The target is a TrmB family transcriptional regulator from Lactobacillaceae, possibly just one domain of it.

Target sequence: MLNQDIYSFIAESSEGVSVKEINAKFKEHSQGTISGLLNGMVNEQRIERPKRGFYKVTDQASLSKKGSPLEALLINARKLKTTLNYRNDKLSVEQLEDLVTGRRLLDDFIASLENEIKG

Starting minibinder: SEQEEIEILIAEIEADIAQAEKIKSQTDNFIEMVEVQLEIAQRELARGARGQEEIRRKIRRDKRMLRFLFRLKAMVVGLLVKLRLRLAKARAKQ

A model of the two together, with the target as the first chain:
Amino acid sequence: MLNQDIYSFIAESSEGVSVKEINAKFKEHSQGTISGLLNGMVNEQRIERPKRGFYKVTDQASLSKKGSPLEALLINARKLKTTLNYRNDKLSVEQLEDLVTGRRLLDDFIASLENEIKG
Amino acid sequence: SEQEEIEILIAEIEADIAQAEKIKSQTDNFIEMVEVQLEIAQRELARGARGQEEIRRKIRRDKRMLRFLFRLKAMVVGLLVKLRLRLAKARAKQ
Repeated sequence: MLNQDIYSFIAESSEGVSVKEINAKFKEHSQGTISGLLNGMVNEQRIERPKRGFYKVTDQASLSKKGSPLEALLINARKLKTTLNYRNDKLSVEQLEDLVTGRRLLDDFIASLENEIKG
Repeated sequence: SEQEEIEILIAEIEADIAQAEKIKSQTDNFIEMVEVQLEIAQRELARGARGQEEIRRKIRRDKRMLRFLFRLKAMVVGLLVKLRLRLAKARAKQ
């Protein structure tokens, strides 16, 4: 996958790589395609832009910190939990069984993230 | 009406599936990121890079994080299985 190839290329340099180096490495792809993938990876916090035209991979030690990628995952999981709790009235017995099992898995997901972020 | 309620239920389950799929995609992206970092750290250790103890600590941390992330992935995959079962049952009532 192109995005994985770009990520691996950036990860090989601890100090990061320039957008010029990335475009040169992947010259068979348009700069617009590469820029879109880089922006997507920045939004997902897989990479950082420490300065204009440069990218580096996100430090692993920062995954569990406040404002971190794991906290973003926790926020999204909590939003889904709120939605699922709101939907539990007027369900058939069959739908309740599947919903209860699914909610337990989501609760476990959330609790696991909370414990990891807390330390 | 009953048919309108079923249509609302289906749309709600579809939205829940989309959100769970987003959570799974985020988890998969972190797994890939940690796998790349682990591979790089393992190569650095093998070539005798300076800071061997720091590299070993990083490898242990990366391996622990992967076990954690794969456990999270199993949970959201299980959630998706249940949500898709709910969707199929709701569609059968249309």

All structures and binding effects described here come from computer modelling, not from measurement.

## Mutant 1

E32D + L79F leaves computed binding about the same. In the binder's first helix, the shorter D32 keeps the salt bridge to target R46. In its second, F79 still touches target G102 and L106 and also reaches L80 and L84, but binder I23 and D16 lose contact with those leucines, possibly offsetting the gain. The starting design remains the baseline.

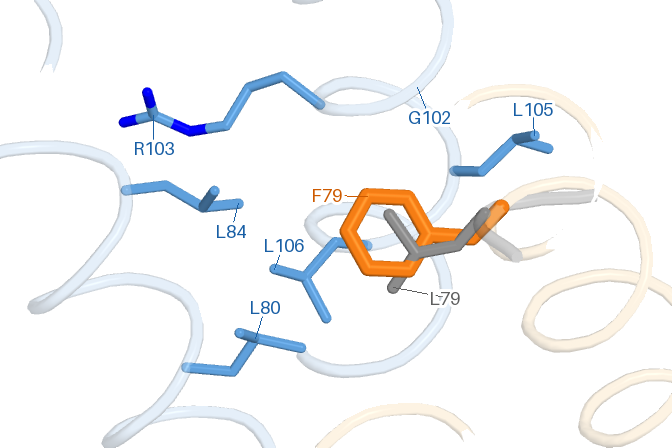
L79F near target L80, L84, G102 and L106, with the old side chain gray, the new one orange and target residues blue. In every panel, a dashed line is a polar contact in that particular model; a bond that most other predictions lack is treated as absent in the text.

## Mutant 2

F68I + M75E is predicted to bind far worse. Binder F68 had rested against target S112, L113 and E116, and M75 against D108 and F109. The mutant has no reliable modelled placement, so any explanation is tentative: isoleucine offers less surface than the ring, and glutamate may be repelled by target D108.

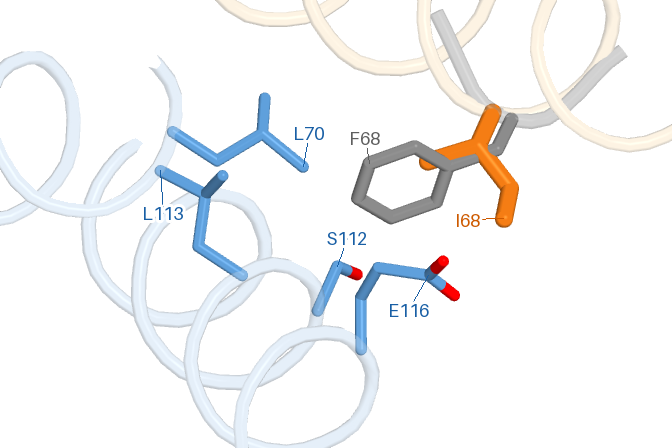
F68I overlaid on the earlier pose, beside target L70, S112, L113 and E116.

## Mutant 3

With E12D + M75V, computed binding goes down. Binder E12 had a salt bridge to target loop residue R87, whereas D12 finds no consistent partner. V75 leaves target D108 and F109 for Q95 as the binder docks differently. Either shortened side chain could be responsible.

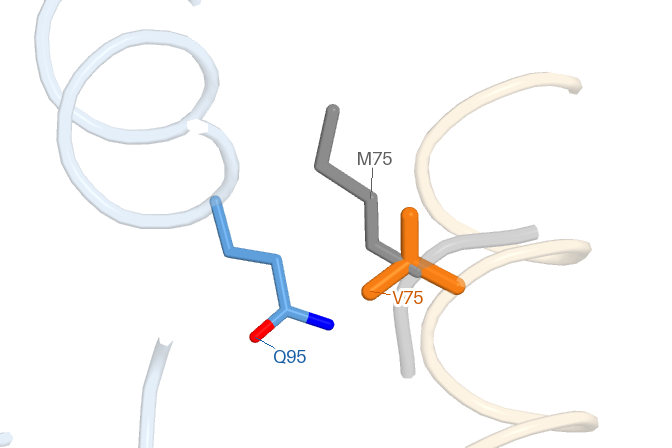
M75V near target Q95, with the old binder overlaid on the new pose.

## Mutant 4

I13H + D16E is predicted to make little difference. Binder I13 only grazed target Q95, so there is little for H13 to lose. E16 keeps the contacts with target L80 and L84 but not the salt bridge to R87, while binder K82 gains one to target D98.

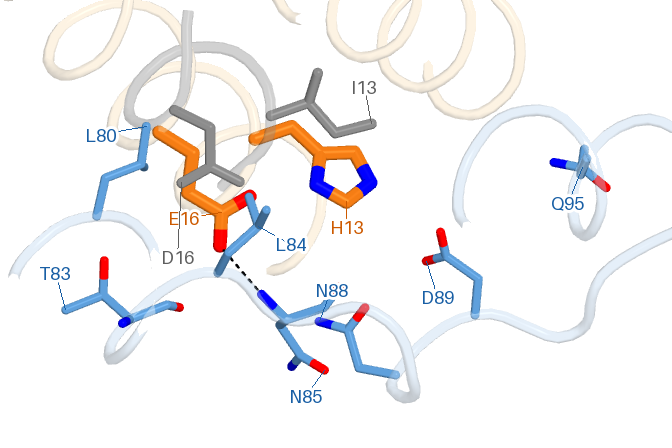
D16E and I13H near target L80, L84 and Q95.

## Mutant 5

Q37M + G78V is expected to bind about as well as the baseline. Binder Q37 had brushed target Y7, V57, T58 and Q60; in an altered pose, the greasier M37 meets L63 and L73. V78 loses glycine's marginal contact with target L105. The new hydrophobic contacts bring no net benefit.

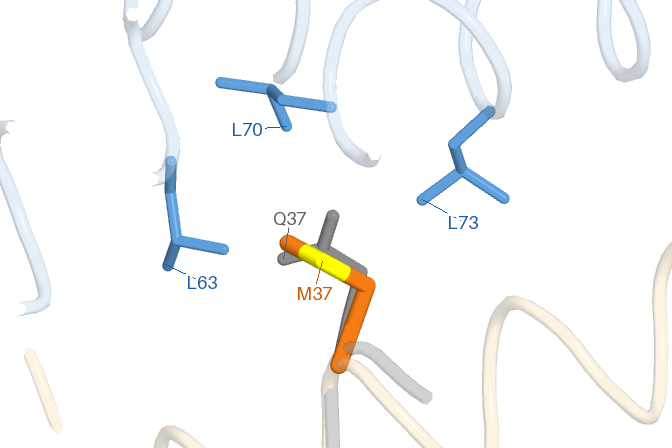
Q37M near target L63, L70 and L73, with the old binder overlaid on the new pose.

## Mutant 6

E12I + L72M is predicted to be tolerated. Binder I12 trades the salt bridge to target R87 for packing against Y86, and M72 retains target F109 and L113 while adding S112. Binder D16 also lets go of R87, so pairing with that arginine looks dispensable, and its loss alone probably does not explain mutant 3.

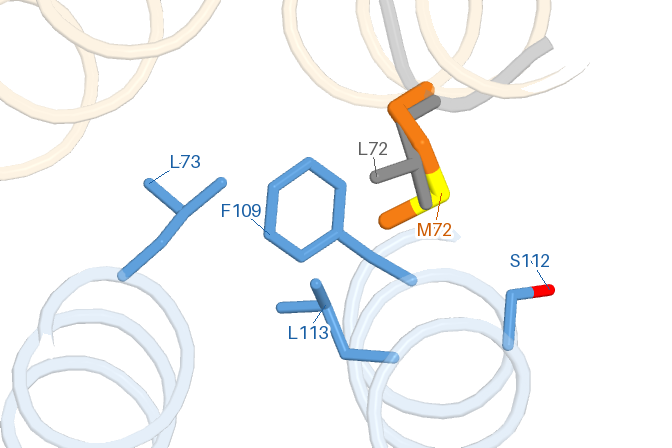
L72M beside target L73, F109, S112 and L113.

## Mutant 7

For M75N + K93Y, computed binding holds steady. Binder N75 keeps target F109 but loses D108. Near the binder's C-terminus, Y93 lies against target L91, where lysine had only skimmed S92. Either position 75 accepts a neutral polar residue, or the new packing masks its cost.

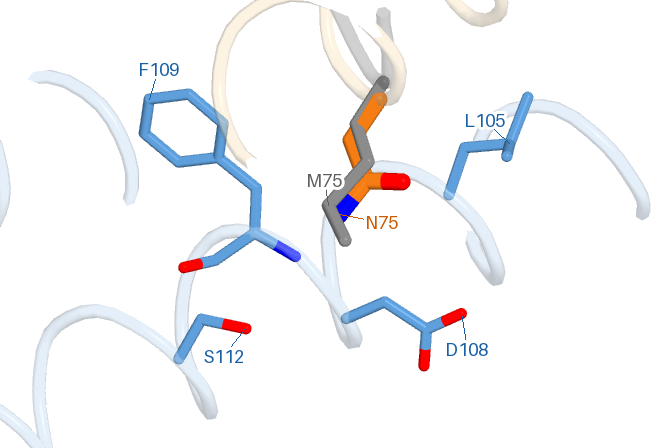
M75N near target L105, D108, F109 and S112.

## Mutant 8

I40V + V76I is predicted to bind better. Binder I40 had contacted target A11 and E12, and the smaller V40 just grazes A11. I76 sits against target F109 as valine did, and its extra carbon may improve the fit against the ring. Binder K82 gains a salt bridge to target D98, but that also appeared in mutant 4 without benefit. The contacts do not settle which change helps, and both enter the baseline.

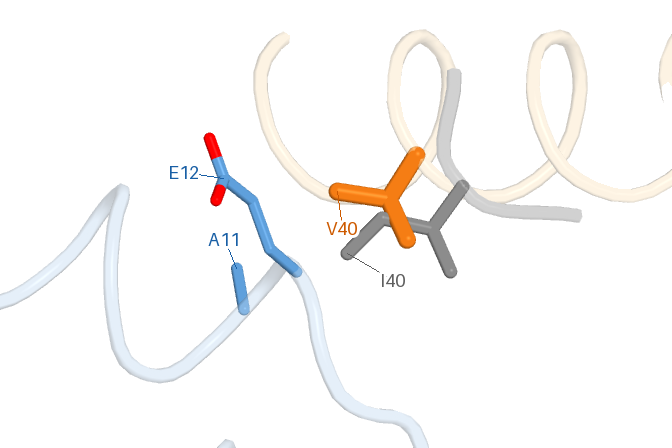
I40V beside target A11 and E12.

## Mutant 9

E32L + F68Y is expected to be a much weaker binder. Binder L32 loses glutamate's hydrogen bond to target Q4 and lies against Y7 and R46. The pose changes, moving Y68 from the target's S112, L113 and E116 patch to G102 and L105. The original site may not accommodate tyrosine's hydroxyl, though E32L could also contribute.

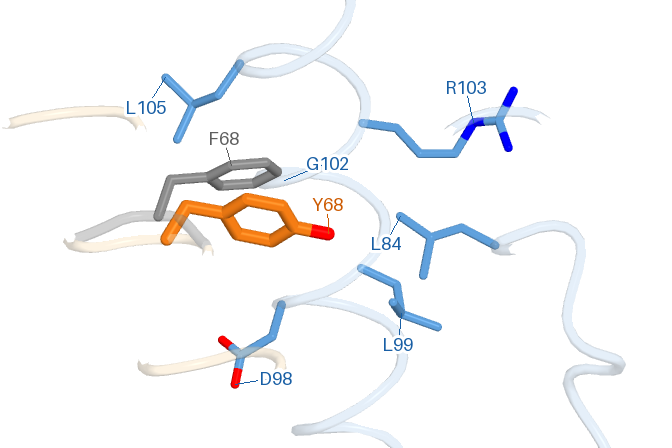
F68Y near target G102 and L105, with the old binder overlaid on the new pose.

## Mutant 10

K82A + K89R is predicted to be damaging. Binder K82 had stretched across target D98, T101 and G102, pairing its charge with D98, and alanine hardly reaches that surface. Binder R89 gives up lysine's contact with target Q95 and bridges to D98 itself. That substitute bridge apparently does not compensate, hinting that the packing of K82 matters too.

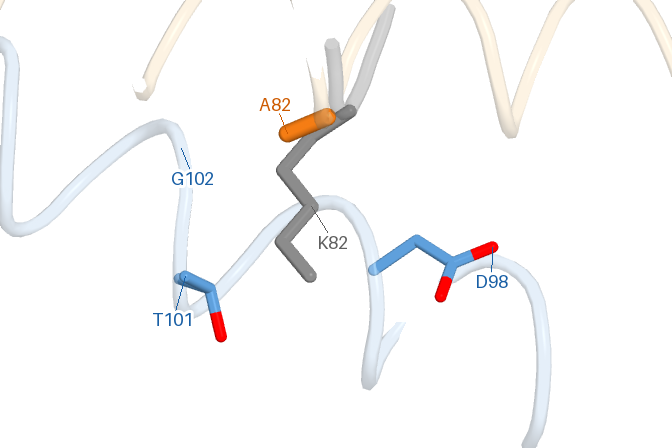
K82A beside target D98, T101 and G102.

## Mutant 11

With M75L + R86I, computed binding goes up. Binder L75 keeps target D108 and F109 but loses L105. Where binder R86 touched only target L99, I86 nestles against Q95, D98 and L99, and its backbone hydrogen-bonds to Q95. A compact hydrophobic residue may suit that spot better than a long charged one. On the first helix, binder E5 gains a salt bridge to target K90, and L9 reaches target Y86. Both changes join the baseline.

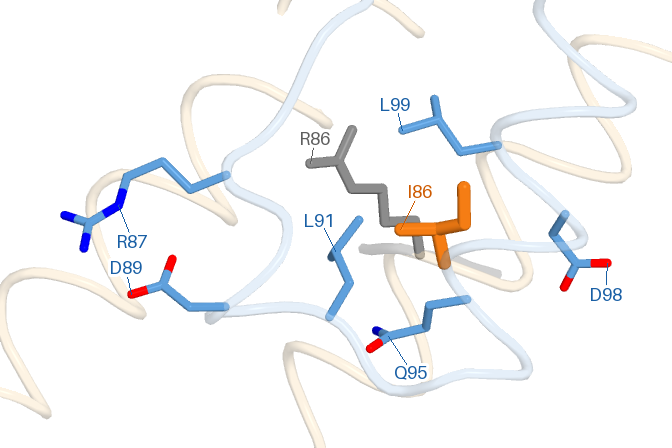
R86I near target L91, Q95, D98 and L99.

## Mutant 12

F30M + E32Q has no clear effect on predicted binding. Binder M30 covers target P69, L70 and L73 just as phenylalanine did, suggesting that an aromatic ring is optional here. Q32 loses the hydrogen bond to target Q4. If that bond matters so little, F68Y becomes the likelier problem in mutant 9.

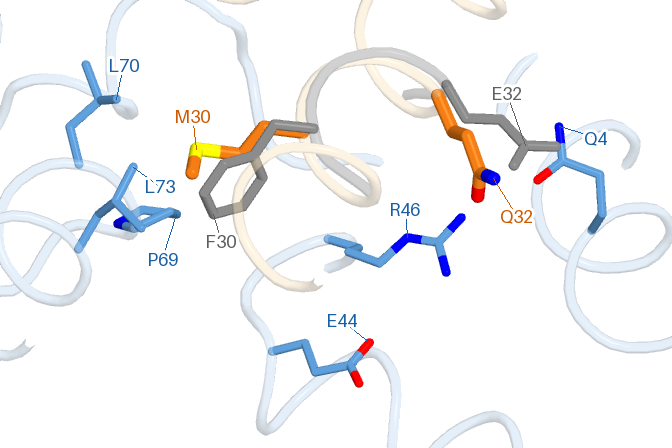
F30M and E32Q near target Q4, R46, P69, L70 and L73.

## Mutant 13

I23M + L75M is predicted to bind much like the baseline. Binder M23 preserves isoleucine's contacts with target L73, N76, A77, L80 and F109, and M75 stays on target D108 and F109. The harmless return to methionine points toward R86I as the useful change in mutant 11, although I23M prevents a clean comparison.

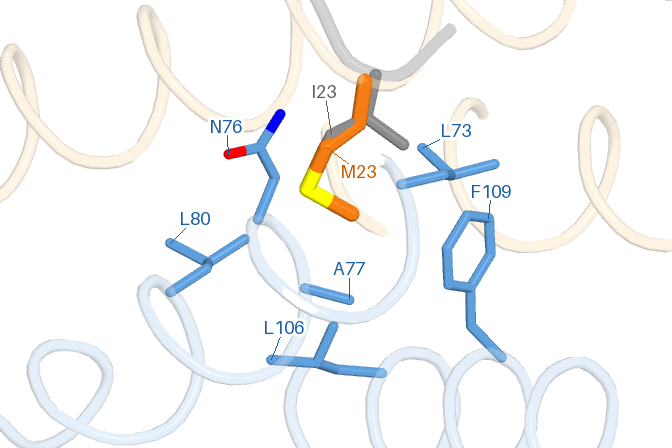
I23M among target L73, N76, A77, L80 and F109.

## Mutant 14

Computed binding barely moves with K89R + K93R. Binder R89 still contacts target E94 and Q95 but loses the salt bridge to E94, while R93 gains a hydrogen bond to the backbone of target K90. Since K89R passes here, K82A is the more plausible cause of the drop in mutant 10.

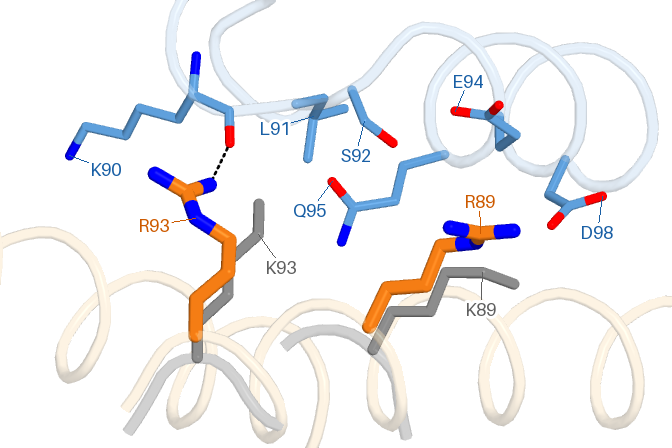
K89R and K93R near target K90, E94 and Q95.

## Mutant 15

L9Q + V36P is predicted to be tolerated. Binder L9 had rested on target Y86 and L91, while Q9 only brushes K90 and L91. P36 loses valine's contacts with target Y7 and S8, and binder M33 loses target Y7 and R46. Proline also tends to disrupt helices, so the structure does not readily explain this tolerance.

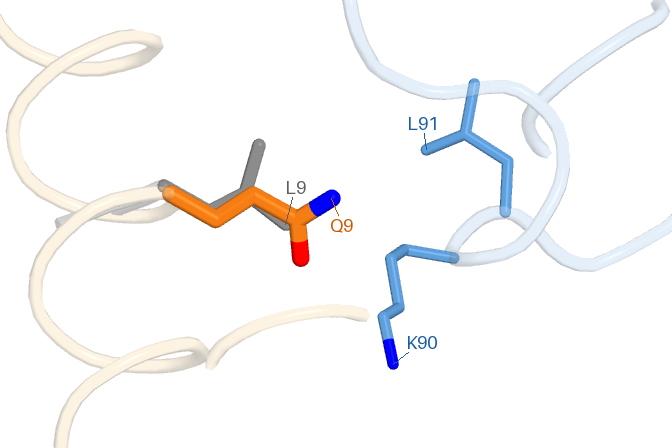
L9Q near target K90 and L91, with the old binder overlaid on the new pose.

## Mutant 16

R61A + L75I is expected to be neither a stronger nor a weaker binder. Binder A61 gives up the salt bridge to target loop residue D59. I75 keeps target D108 and F109 and adds L105. The bridge may be worth little, or the added packing may balance its loss.

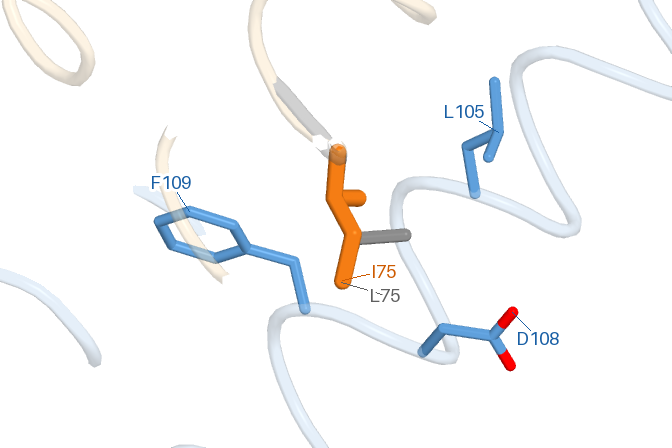
L75I beside target L105, D108 and F109.

## Mutant 17

F30L + F68L is predicted to bind worse. Binder L30 retains target P69, L70 and L73, but L68 keeps only target S112 and E116, losing the ring's hydrophobic partners L70 and L113. Binder I23 also slips off target A77 and F109. The smaller residue at 68 is the likelier cause, though it is not tested alone.

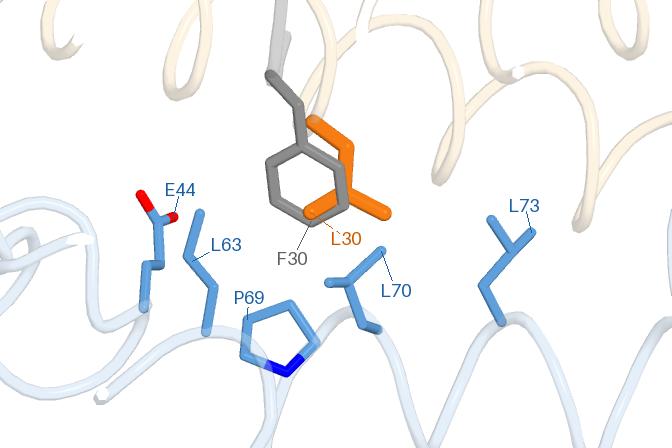
F30L beside target P69, L70 and L73.

## What the target wants

The best design is mutant 11, which carries I40V + M75L + V76I + R86I and is predicted to bind far better than the start, with a confidently modelled interface.

Final sequence: SEQEEIEILIAEIEADIAQAEKIKSQTDNFIEMVEVQLEVAQRELARGARGQEEIRRKIRRDKRMLRFLFRLKALIVGLLVKLRLILAKARAKQ

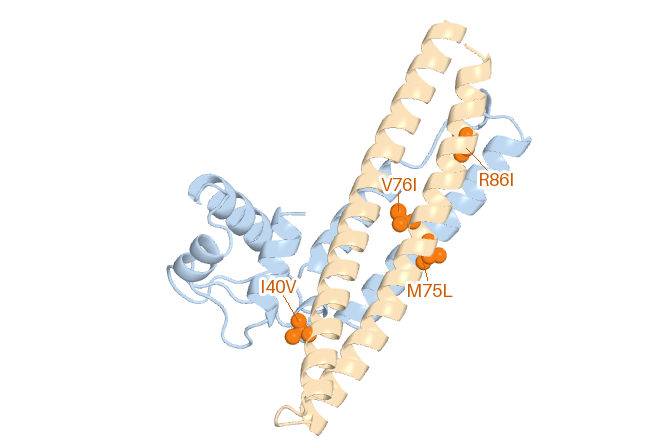
The final complex, with the target pale blue, the binder pale orange and side chains that differ from the start as orange spheres.

The predictions favor hydrophobic coverage of the target's helical face around L70, L73, L80, F109 and L113, supplied by binder I23, F30, F68, L72, I76 and L79. Methionine appears acceptable at 23, 30 and 72. Phenylalanine is the safest choice at 68, since every mutant replacing it is predicted to bind worse, although each carries a second change. Position 75 takes leucine, methionine or isoleucine, and even asparagine in one mutant, while glutamate and valine appear only in mutants with lower computed binding.

Further along the second helix, the predictions favor a long, positive side chain such as K82 across target D98, and a compact hydrophobic one such as I86 against target Q95 and L99. Outlying polar contacts from binder positions 12, 16, 32, 61 and 89 look more negotiable. The main things to avoid are shrinking F68 or adding a hydroxyl to it, placing an acid at 75 beside target D108, and trimming K82 to alanine.